Mutating a minibinder against a DUF1273 domain-containing protein

The target is a DUF1273 domain-containing protein from an Oscillospiraceae bacterium.

Target sequence: MREGDRVLGIYDYGQFYRVGFFGHRYIDGYREVEARLEKLLREILRVKPFVECYVGRNGDFDQMVASTVRRVRREGFELQCALVLVLPYVTAEYKNNEESFKNYYDDVEICEAAEFSHPKAAFAVRNREIAERCDLIVCCVERESGGAFKAVEYAKSLGKTVINLSDGE

Starting binder: SILLRLVEKTKLKDETKEEIKDLVRESQDLIDNNDLTSEEKMGLRYEIVAAYKEKMAEQEEEERQ

The two are predicted to dock like this:
């Protein structure tokens, strides 16, 4: 799909455009990835007036996404971009810092399916639900292993559009 | 509800935030009580963003003085 009218007309106009983010705990070339992420986010917001960004809290990429979304929003997209933290269960960090989390993130969501799953499977279940609900998956995956890689492969199996920031594009 | 939280996090003065929040609530009432099309719902959101930008520009001008 290449036209701006089709992008706005494919889905319900009363809904946010949903973007899910998957990446490794550590990032090689952090500044380069951050620059690509910001460029991409601004390009999305130019054609999608209201965007919801779904992130975790499991490493460098998740933190980079959160900080970039908050900064870009302040720089011209106030009210147009939401940052949603999705947790597989209530973590001790969240429970002990609930007010700080609600100030930093625009919403904090607990994934019910993950919460009812075996603890070792909880993050995989959370990741699959994000992949299923989102219109676009943005990732930073350099290795063919690990949770982020598996989440991206699942998203591809659903026919989702995936943009990998580690590819320079 | 997310939109109300987004307004709260802006740098608008508190009284101006409440004005924008009232617009958000009015828009939600229209959505809840009418069978609006997706385009009409989006139009209401665009009106809120436009009001925000107008108020923010006014606030920034006052702070320069």
């Amino acid at each position: 799909m290449r036209e701006g009218d089709r992008v706005l007309g494919i889905y319900d106009y009363g809904q946010f455009y949903r973007v899910g983010f998957f990446g490794h705990r550590y990032i090689d070339g952090y500044r380069e990835v951050e620059a690509r992420l910001e460029k991409l986010l601004r390009e999305i917001l130019r054609v999608k007036p209201f965007v919801e960004c779904y992130v975790g809290r499991n490493g460098d990429f998740d933190q980079m996404v959160a900080s970039t979304v908050r900064r870009v929003r302040r720089e011209g997209f106030e009210l147009q971009c939401a940052l949603v933290l999705v947790l597989p269960y209530v973590t001790a960090e969240y429970k002990n810092n609930e007010e700080s989390f609600k100030n930093y993130y625009d919403d904090v969501e607990i994934c019910e399916a993950a919460e009812f799953s075996h603890p070792k499977a909880a993050f995989a279940v959370r990741n699959r639900e994000i992949a299923e609900r989102c219109d676009l998956i943005v990732c930073c995956v350099e290795r063919e292993s690990g949770g982020a890689f598996k989440a991206v492969e699942y998203a591809k199996s659903l026919g989702k559009t995936v943009i990998n920031l580690s590819d320079g594009e | 509800s997310i939109l109300l939280r987004l307004v709260e996090k802006t740098k608008l003065k508190d009284e101006t935030k409440e004005e924008i929040k009232d617009l958000v609530r009015e828009s939600q009432d229209l959505i809840d009580n009418n069978d609006l099309t997706s385009e009409e719902k989006m139009g209401l959101r665009y009106e809120i963003v436009a009001a925000y930008k107008e108020k923010m520009a006014e606030q920034e001008e006052e702070e320069r003085q």

All structures and binding outcomes here are computed predictions, and none has been measured.

1. The Arg5→Met/Val7→Ile/Lys53→Ala variant is predicted to bind far worse than the starting design. In binder helix 1, Arg5 forms a salt bridge with target Asp107 and a hydrogen bond to the Asp106 backbone, while Val7 rests on target Leu79. Lys53, in helix 3, only grazes target Gln80. Methionine cannot replace arginine's polar contacts, a plausible cost, but the variant has no reliable pose to inspect.

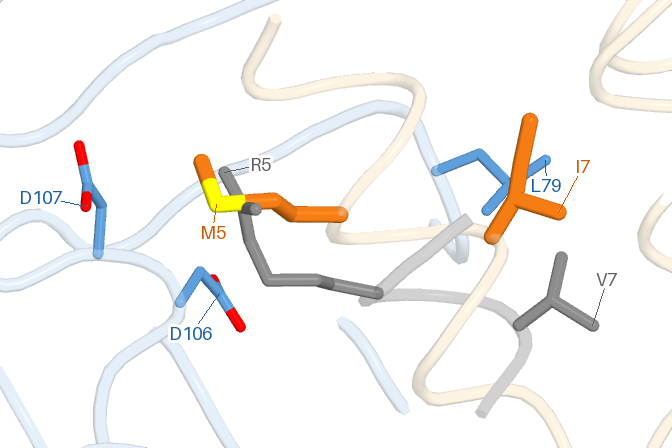
Arg5→Met/Val7→Ile near target Leu79, Asp106 and Asp107, with old side chains gray, new ones orange and target residues blue. Each close-up shows one of several predicted models, with close polar atoms joined by dashes; the text follows the consensus of the predictions, so the two can differ.

2. With Ile2→Lys/Leu3→Gln/Ser38→Phe in place, predicted binding is far weaker than for the starting design. In helix 1, Ile2 lies against target Asp107 and Leu3 against target Leu79; Ser38, in helix 3, brushes target Tyr13 and Gly14. No dependable pose emerges, so lost hydrophobic packing and crowding by phenylalanine both remain possible causes.

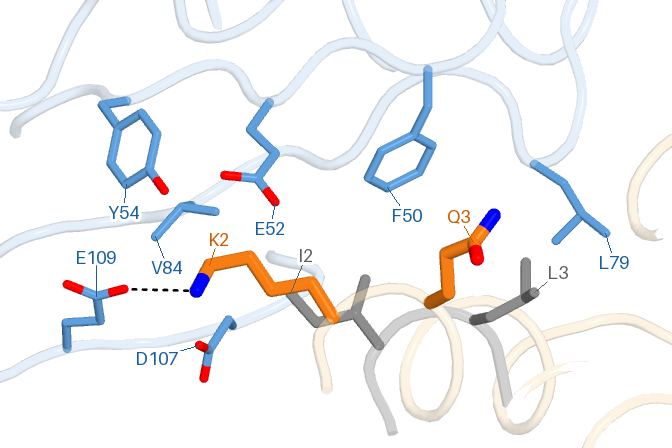
Ile2→Lys/Leu3→Gln with target Phe50, Leu79 and Asp107.

3. Lys9→Glu/Met42→Leu is a large predicted setback, with no trustworthy pose. Lys9, in helix 1, pairs with target Asp106 and hydrogen-bonds to the target backbone at Asn103 and Tyr105. Glutamate would face a like charge and cannot donate those bonds. The helix 3 mutation may also contribute, since Met42 sits against target Tyr13 and Phe50.

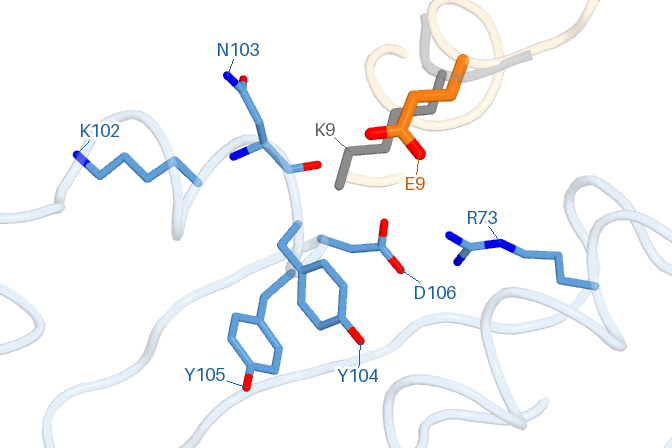
Lys9→Glu with target Asn103, Tyr105 and Asp106.

4. The interface after Ile31→Val/Arg45→His is predicted to be more stable, and both mutations carry forward. Arg45, in helix 3, lies against target Phe16 and Phe50. The shorter histidine nestles against target Pro49 and Phe50 and hydrogen-bonds to the backbone of Pro49 and Leu79. The binder shifts, bringing its Ile2 and Leu6 onto target Phe50 as its Met42 and Val49 leave that ring. Position 31, in helix 2, makes no lasting contact either way, so histidine is the likelier contributor, though it is not tested alone.

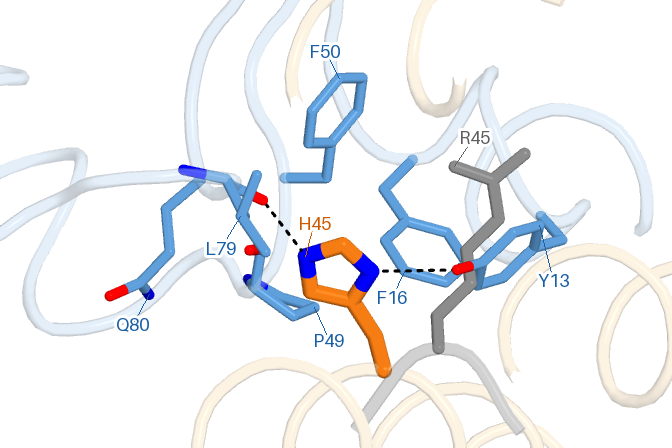
Arg45→His with target Phe16, Pro49, Phe50 and Leu79.

5. When Ile20→Asp/Tyr52→Leu is modeled, the complex is greatly destabilized and has no credible pose. Tyr52, in helix 3, covers target Glu78 and Leu79, a surface that leucine may be too small to span. Ile20 only skims target Leu79, but a charge replacing this hydrophobic helix 2 residue could disturb the binder's fold.

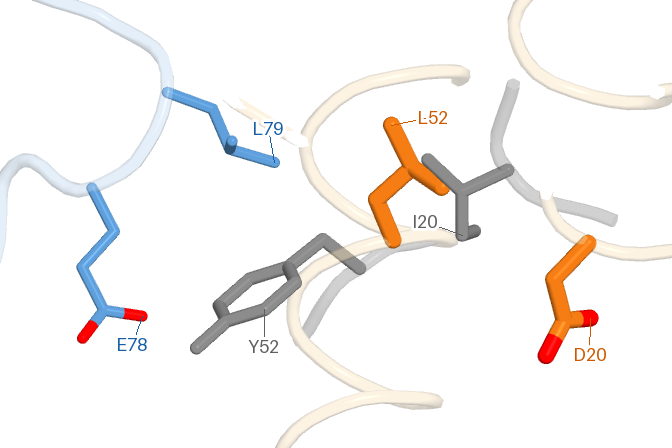
Ile20→Asp/Tyr52→Leu with target Glu78 and Leu79.

6. The binder with His45→Phe/Tyr52→Phe is expected to bind far less tightly than the best design so far. Phe52 keeps the contacts with target Glu78 and Leu79. Phe45 meets target Tyr13 and Phe50 but cannot make histidine's hydrogen bonds to the backbone. The pose moves, drawing binder Ser27 and Val31 onto target Tyr13 and Asp12, and taking binder Ile2 off target Phe50. A ring alone seems insufficient at position 45.

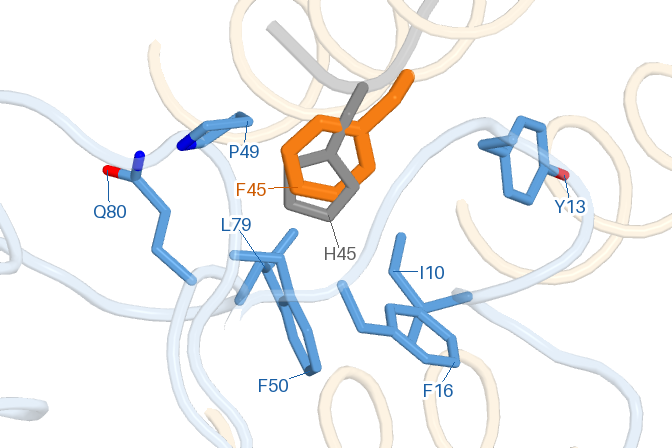
His45→Phe with target Tyr13, Pro49, Phe50 and Leu79.

7. The Lys9→Met/Thr10→Ser/Leu36→Lys variant binds far worse in the prediction. Met9 merely brushes target Asn103, giving up lysine's bonds to target Asp106 and the Tyr105 backbone, and the binder shifts. In the binder's loops, Ser10 loses threonine's light touch on target Glu78 and Leu79, while position 36 stays out of contact. The missing charge at position 9 is the most visible explanation.

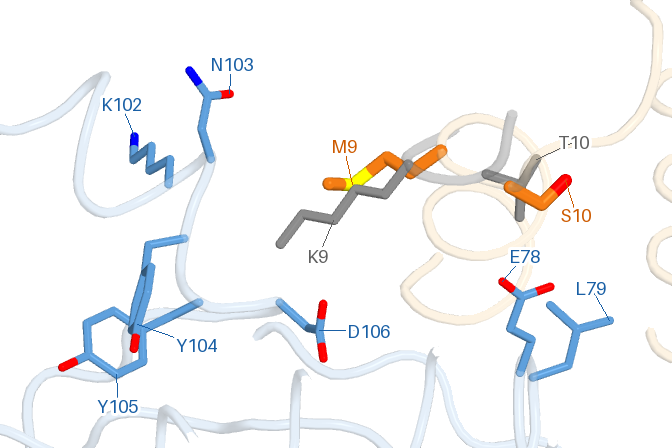
Lys9→Met/Thr10→Ser with target Glu78, Leu79, Asn103, Tyr105 and Asp106.

8. With His45→Arg/Tyr52→Phe in place, modeled binding is weaker than for the best design so far. Arginine returns to target Phe16 and Phe50 without histidine's backbone bonds, and binder Ile2 and Leu6 leave Phe50. Phe52 still covers target Glu78 and Leu79. This variant differs from variant 6 only at position 45, so its smaller loss suggests arginine suits the site better than phenylalanine.

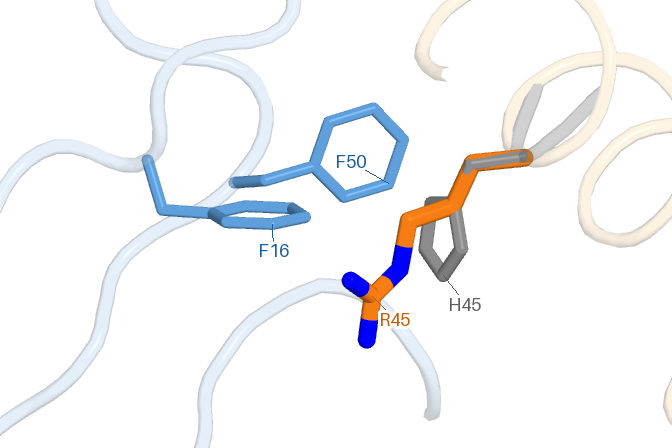
His45→Arg with target Phe16 and Phe50, the old binder laid onto the new pose.

9. Arg5→Glu/His45→Phe/Tyr52→Leu amounts to a severe predicted setback. Glu5 would put a negative charge beside target Asp107, Phe45 cannot hydrogen-bond to the target backbone, and Leu52 offers less surface to target Glu78 and Leu79. Without a reliable pose, these liabilities cannot be told apart.

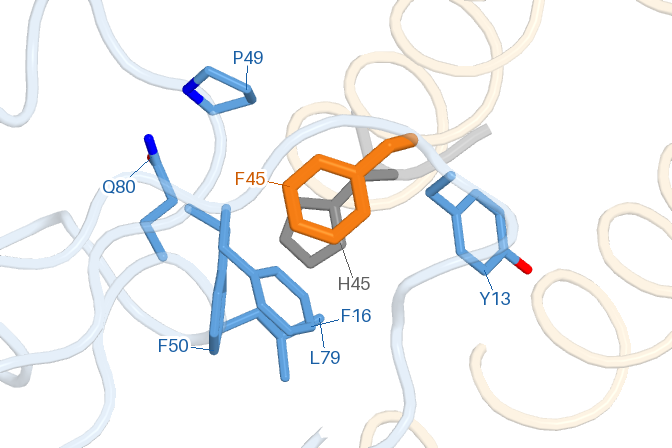
His45→Phe with target Pro49, Phe50 and Leu79.

10. After Lys11→Asp/Tyr46→Met, the modeled interface is more stable, and both mutations are kept. Lys11, in the loop after helix 1, has no regular partner, whereas aspartate forms a salt bridge with target Arg74. In helix 3, flexible Met46 takes over tyrosine's contact with target Pro49. Better charge matching, a better fit at the proline, or both could explain the gain.

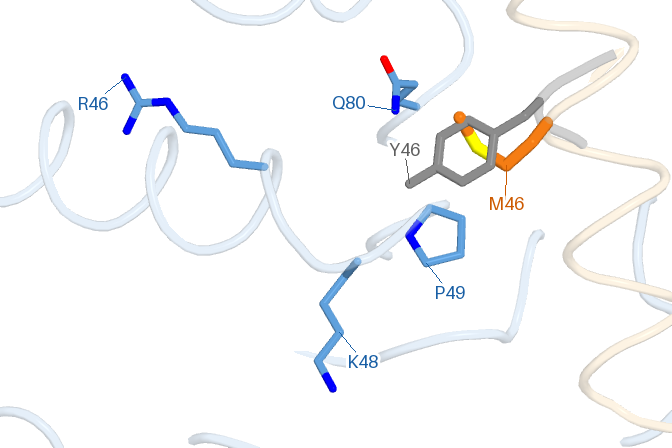
Tyr46→Met with target Arg46, Lys48, Pro49 and Gln80.

11. When Ser1→Asn/Ser38→Asn/Met42→Val is modeled, the complex is stabilized, and this becomes the best design so far. Neither serine holds a steady contact, but Asn1, at the binder's tip, meets target Tyr11, and Asn38 grazes target Tyr13 and Gly14. Val42 keeps methionine's contact with target Pro49 while releasing Phe16. Binder Lys41 and His45 now reach target Tyr13, perhaps because the smaller valine lets helix 3 settle closer.

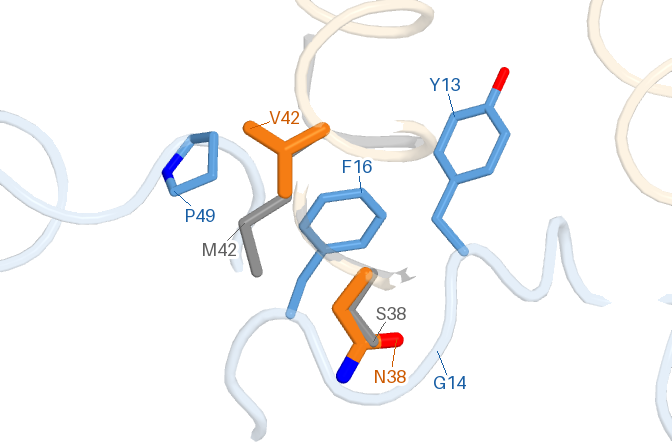
Ser38→Asn/Met42→Val with target Tyr13, Gly14, Phe16 and Pro49.

12. The binder with Gln28→Asp/Asp32→Lys is predicted to bind about as tightly as the best design so far, which stays unchanged. Both positions lie in helix 2 at the interface's edge. Position 28 trades a glancing contact with target Tyr11 for similar ones with Gly9 and Ile10, and position 32 loses its slight touch on target Leu8. Such marginal contacts appear to matter little.

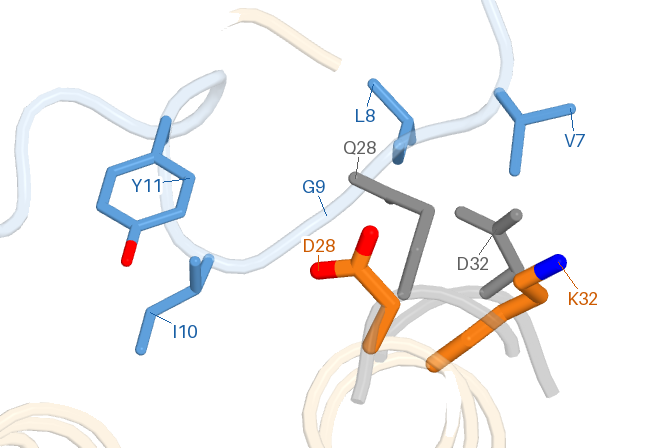
Gln28→Asp/Asp32→Lys with target Leu8, Gly9, Ile10 and Tyr11.

13. The Leu6→Arg/Lys41→Arg/Val49→Arg variant has far poorer predicted binding. Leu6, in helix 1, sits against target Phe50, Leu79 and Asp106. Arginine gains salt bridges with target Glu78 and Asp106, but abandons the hydrophobic pair and approaches positively charged target Arg73. In helix 3, Arg41 stays on target Tyr13 and Arg49 adds a hydrogen bond to target Gln80. The new polar bonds probably cannot repay lost hydrophobic packing and the cost of burying charge.

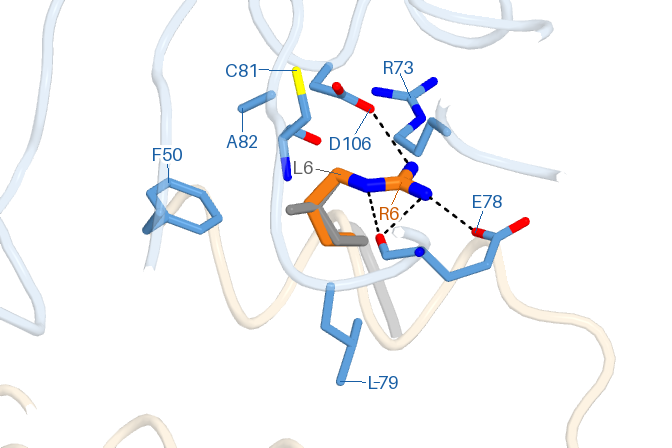
Leu6→Arg with target Phe50, Arg73, Glu78, Leu79 and Asp106.

14. With Glu8→Asp/Asp32→Lys/Lys55→Ala in place, computed binding is about the same, and the mutations are not kept. Positions 8 and 55, in helices 1 and 3, have no persistent target contact before or after, and Lys32 again leaves target Leu8. Binder Asn1, Asp11 and His45 lose their respective contacts with target Tyr11, Arg74 and Tyr13, which suggests that none of these is essential.

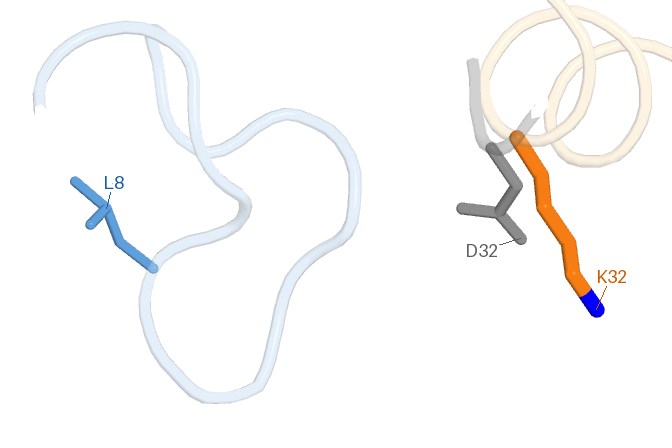
Asp32→Lys with target Leu8.

15. Gln28→Asp/Asp32→Lys/Thr37→Ser is a neutral change in the prediction and is also set aside. Asp28 now hydrogen-bonds to the backbone of target Ile10 but sits near the like charge of target Asp12, effects that may cancel. Lys32 rests on target Gly9, and loop position 37 remains out of contact. The same helix 2 pair makes different contacts in variant 12, so these details deserve caution.

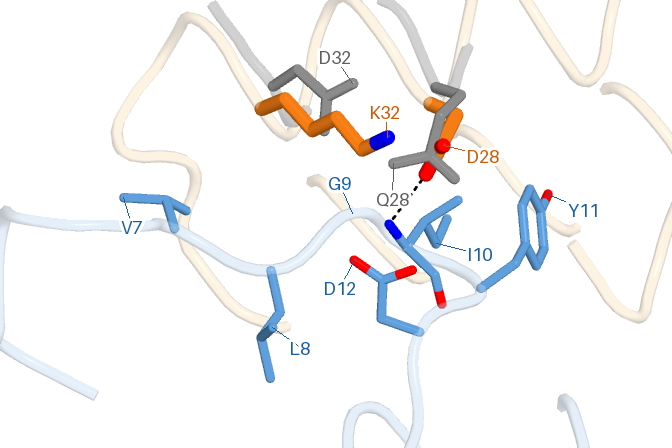
Gln28→Asp/Asp32→Lys with target Gly9, Ile10 and Asp12.

16. The interface after Arg5→Glu/Lys9→Arg/Asp11→Lys is predicted to be far less stable. Arg9 preserves lysine's salt bridge with target Asp106 and its bonds to the target backbone. Glu5, however, loses arginine's hold on target Asp106 and Asp107, and Lys11 loses target Arg74. Since that last bridge disappears harmlessly in variant 14, position 5 is the leading suspect, though no mutation is isolated.

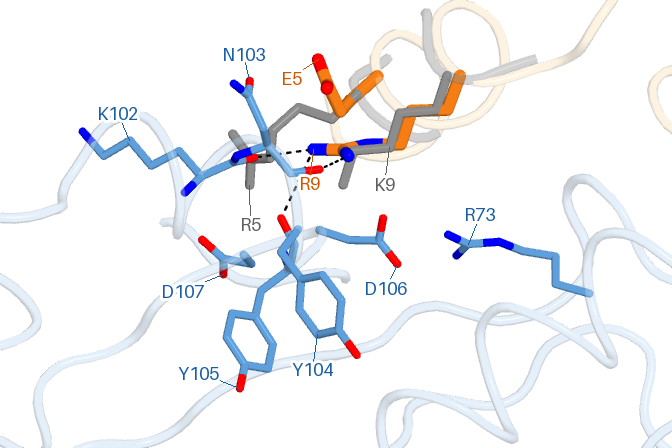
Arg5→Glu/Lys9→Arg with target Asn103, Tyr105, Asp106 and Asp107.

The best design overall is variant 11, which carries Ser1→Asn/Lys11→Asp/Ile31→Val/Ser38→Asn/Met42→Val/Arg45→His/Tyr46→Met. It is predicted to bind far better than the starting design, with a confidently modeled interface.

Final binder: NILLRLVEKTDLKDETKEEIKDLVRESQDLVDNNDLTNEEKVGLHMEIVAAYKEKMAEQEEEERQ

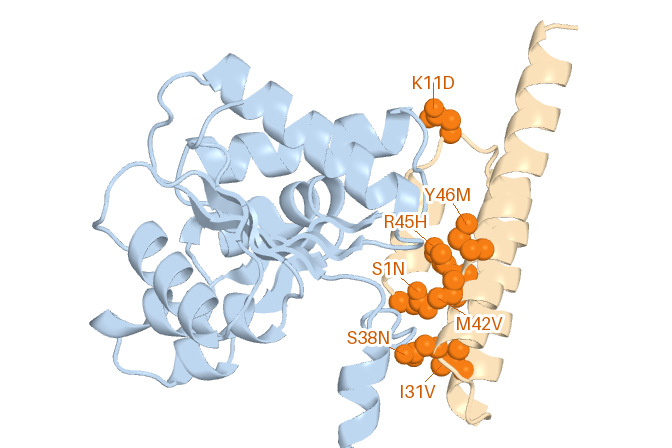
The final complex, with the target pale blue, the binder pale orange and side chains that differ from the start as orange spheres.

The predictions favor a binder that grips this target with helices 1 and 3, although every mutation is judged alongside others. In helix 1, they favor positive, hydrogen-bonding Arg5 and Lys9 facing target Asp107, Asp106 and the neighboring backbone. Hydrophobic residues at binder positions 3, 6 and 7 cover target Leu79, with Leu6 also reaching Phe50. An acidic residue at loop position 11 complements target Arg74, though its salt bridge appears dispensable.

In helix 3, the favored residue at position 45 is histidine, which combines packing among the target's aromatic rings with hydrogen bonding to its backbone. Hydrophobic Val42 and Met46 suit target Pro49, Val49 rests on target Gln80, and Tyr52 spans target Glu78 and Leu79.

The predictions argue against removing or reversing the positive charge at binder positions 5 and 9, putting polar or charged residues at 2, 3 and 6, or replacing His45 or Tyr52. They tolerate the mutations tried at peripheral positions 28 and 32, but show no benefit from them.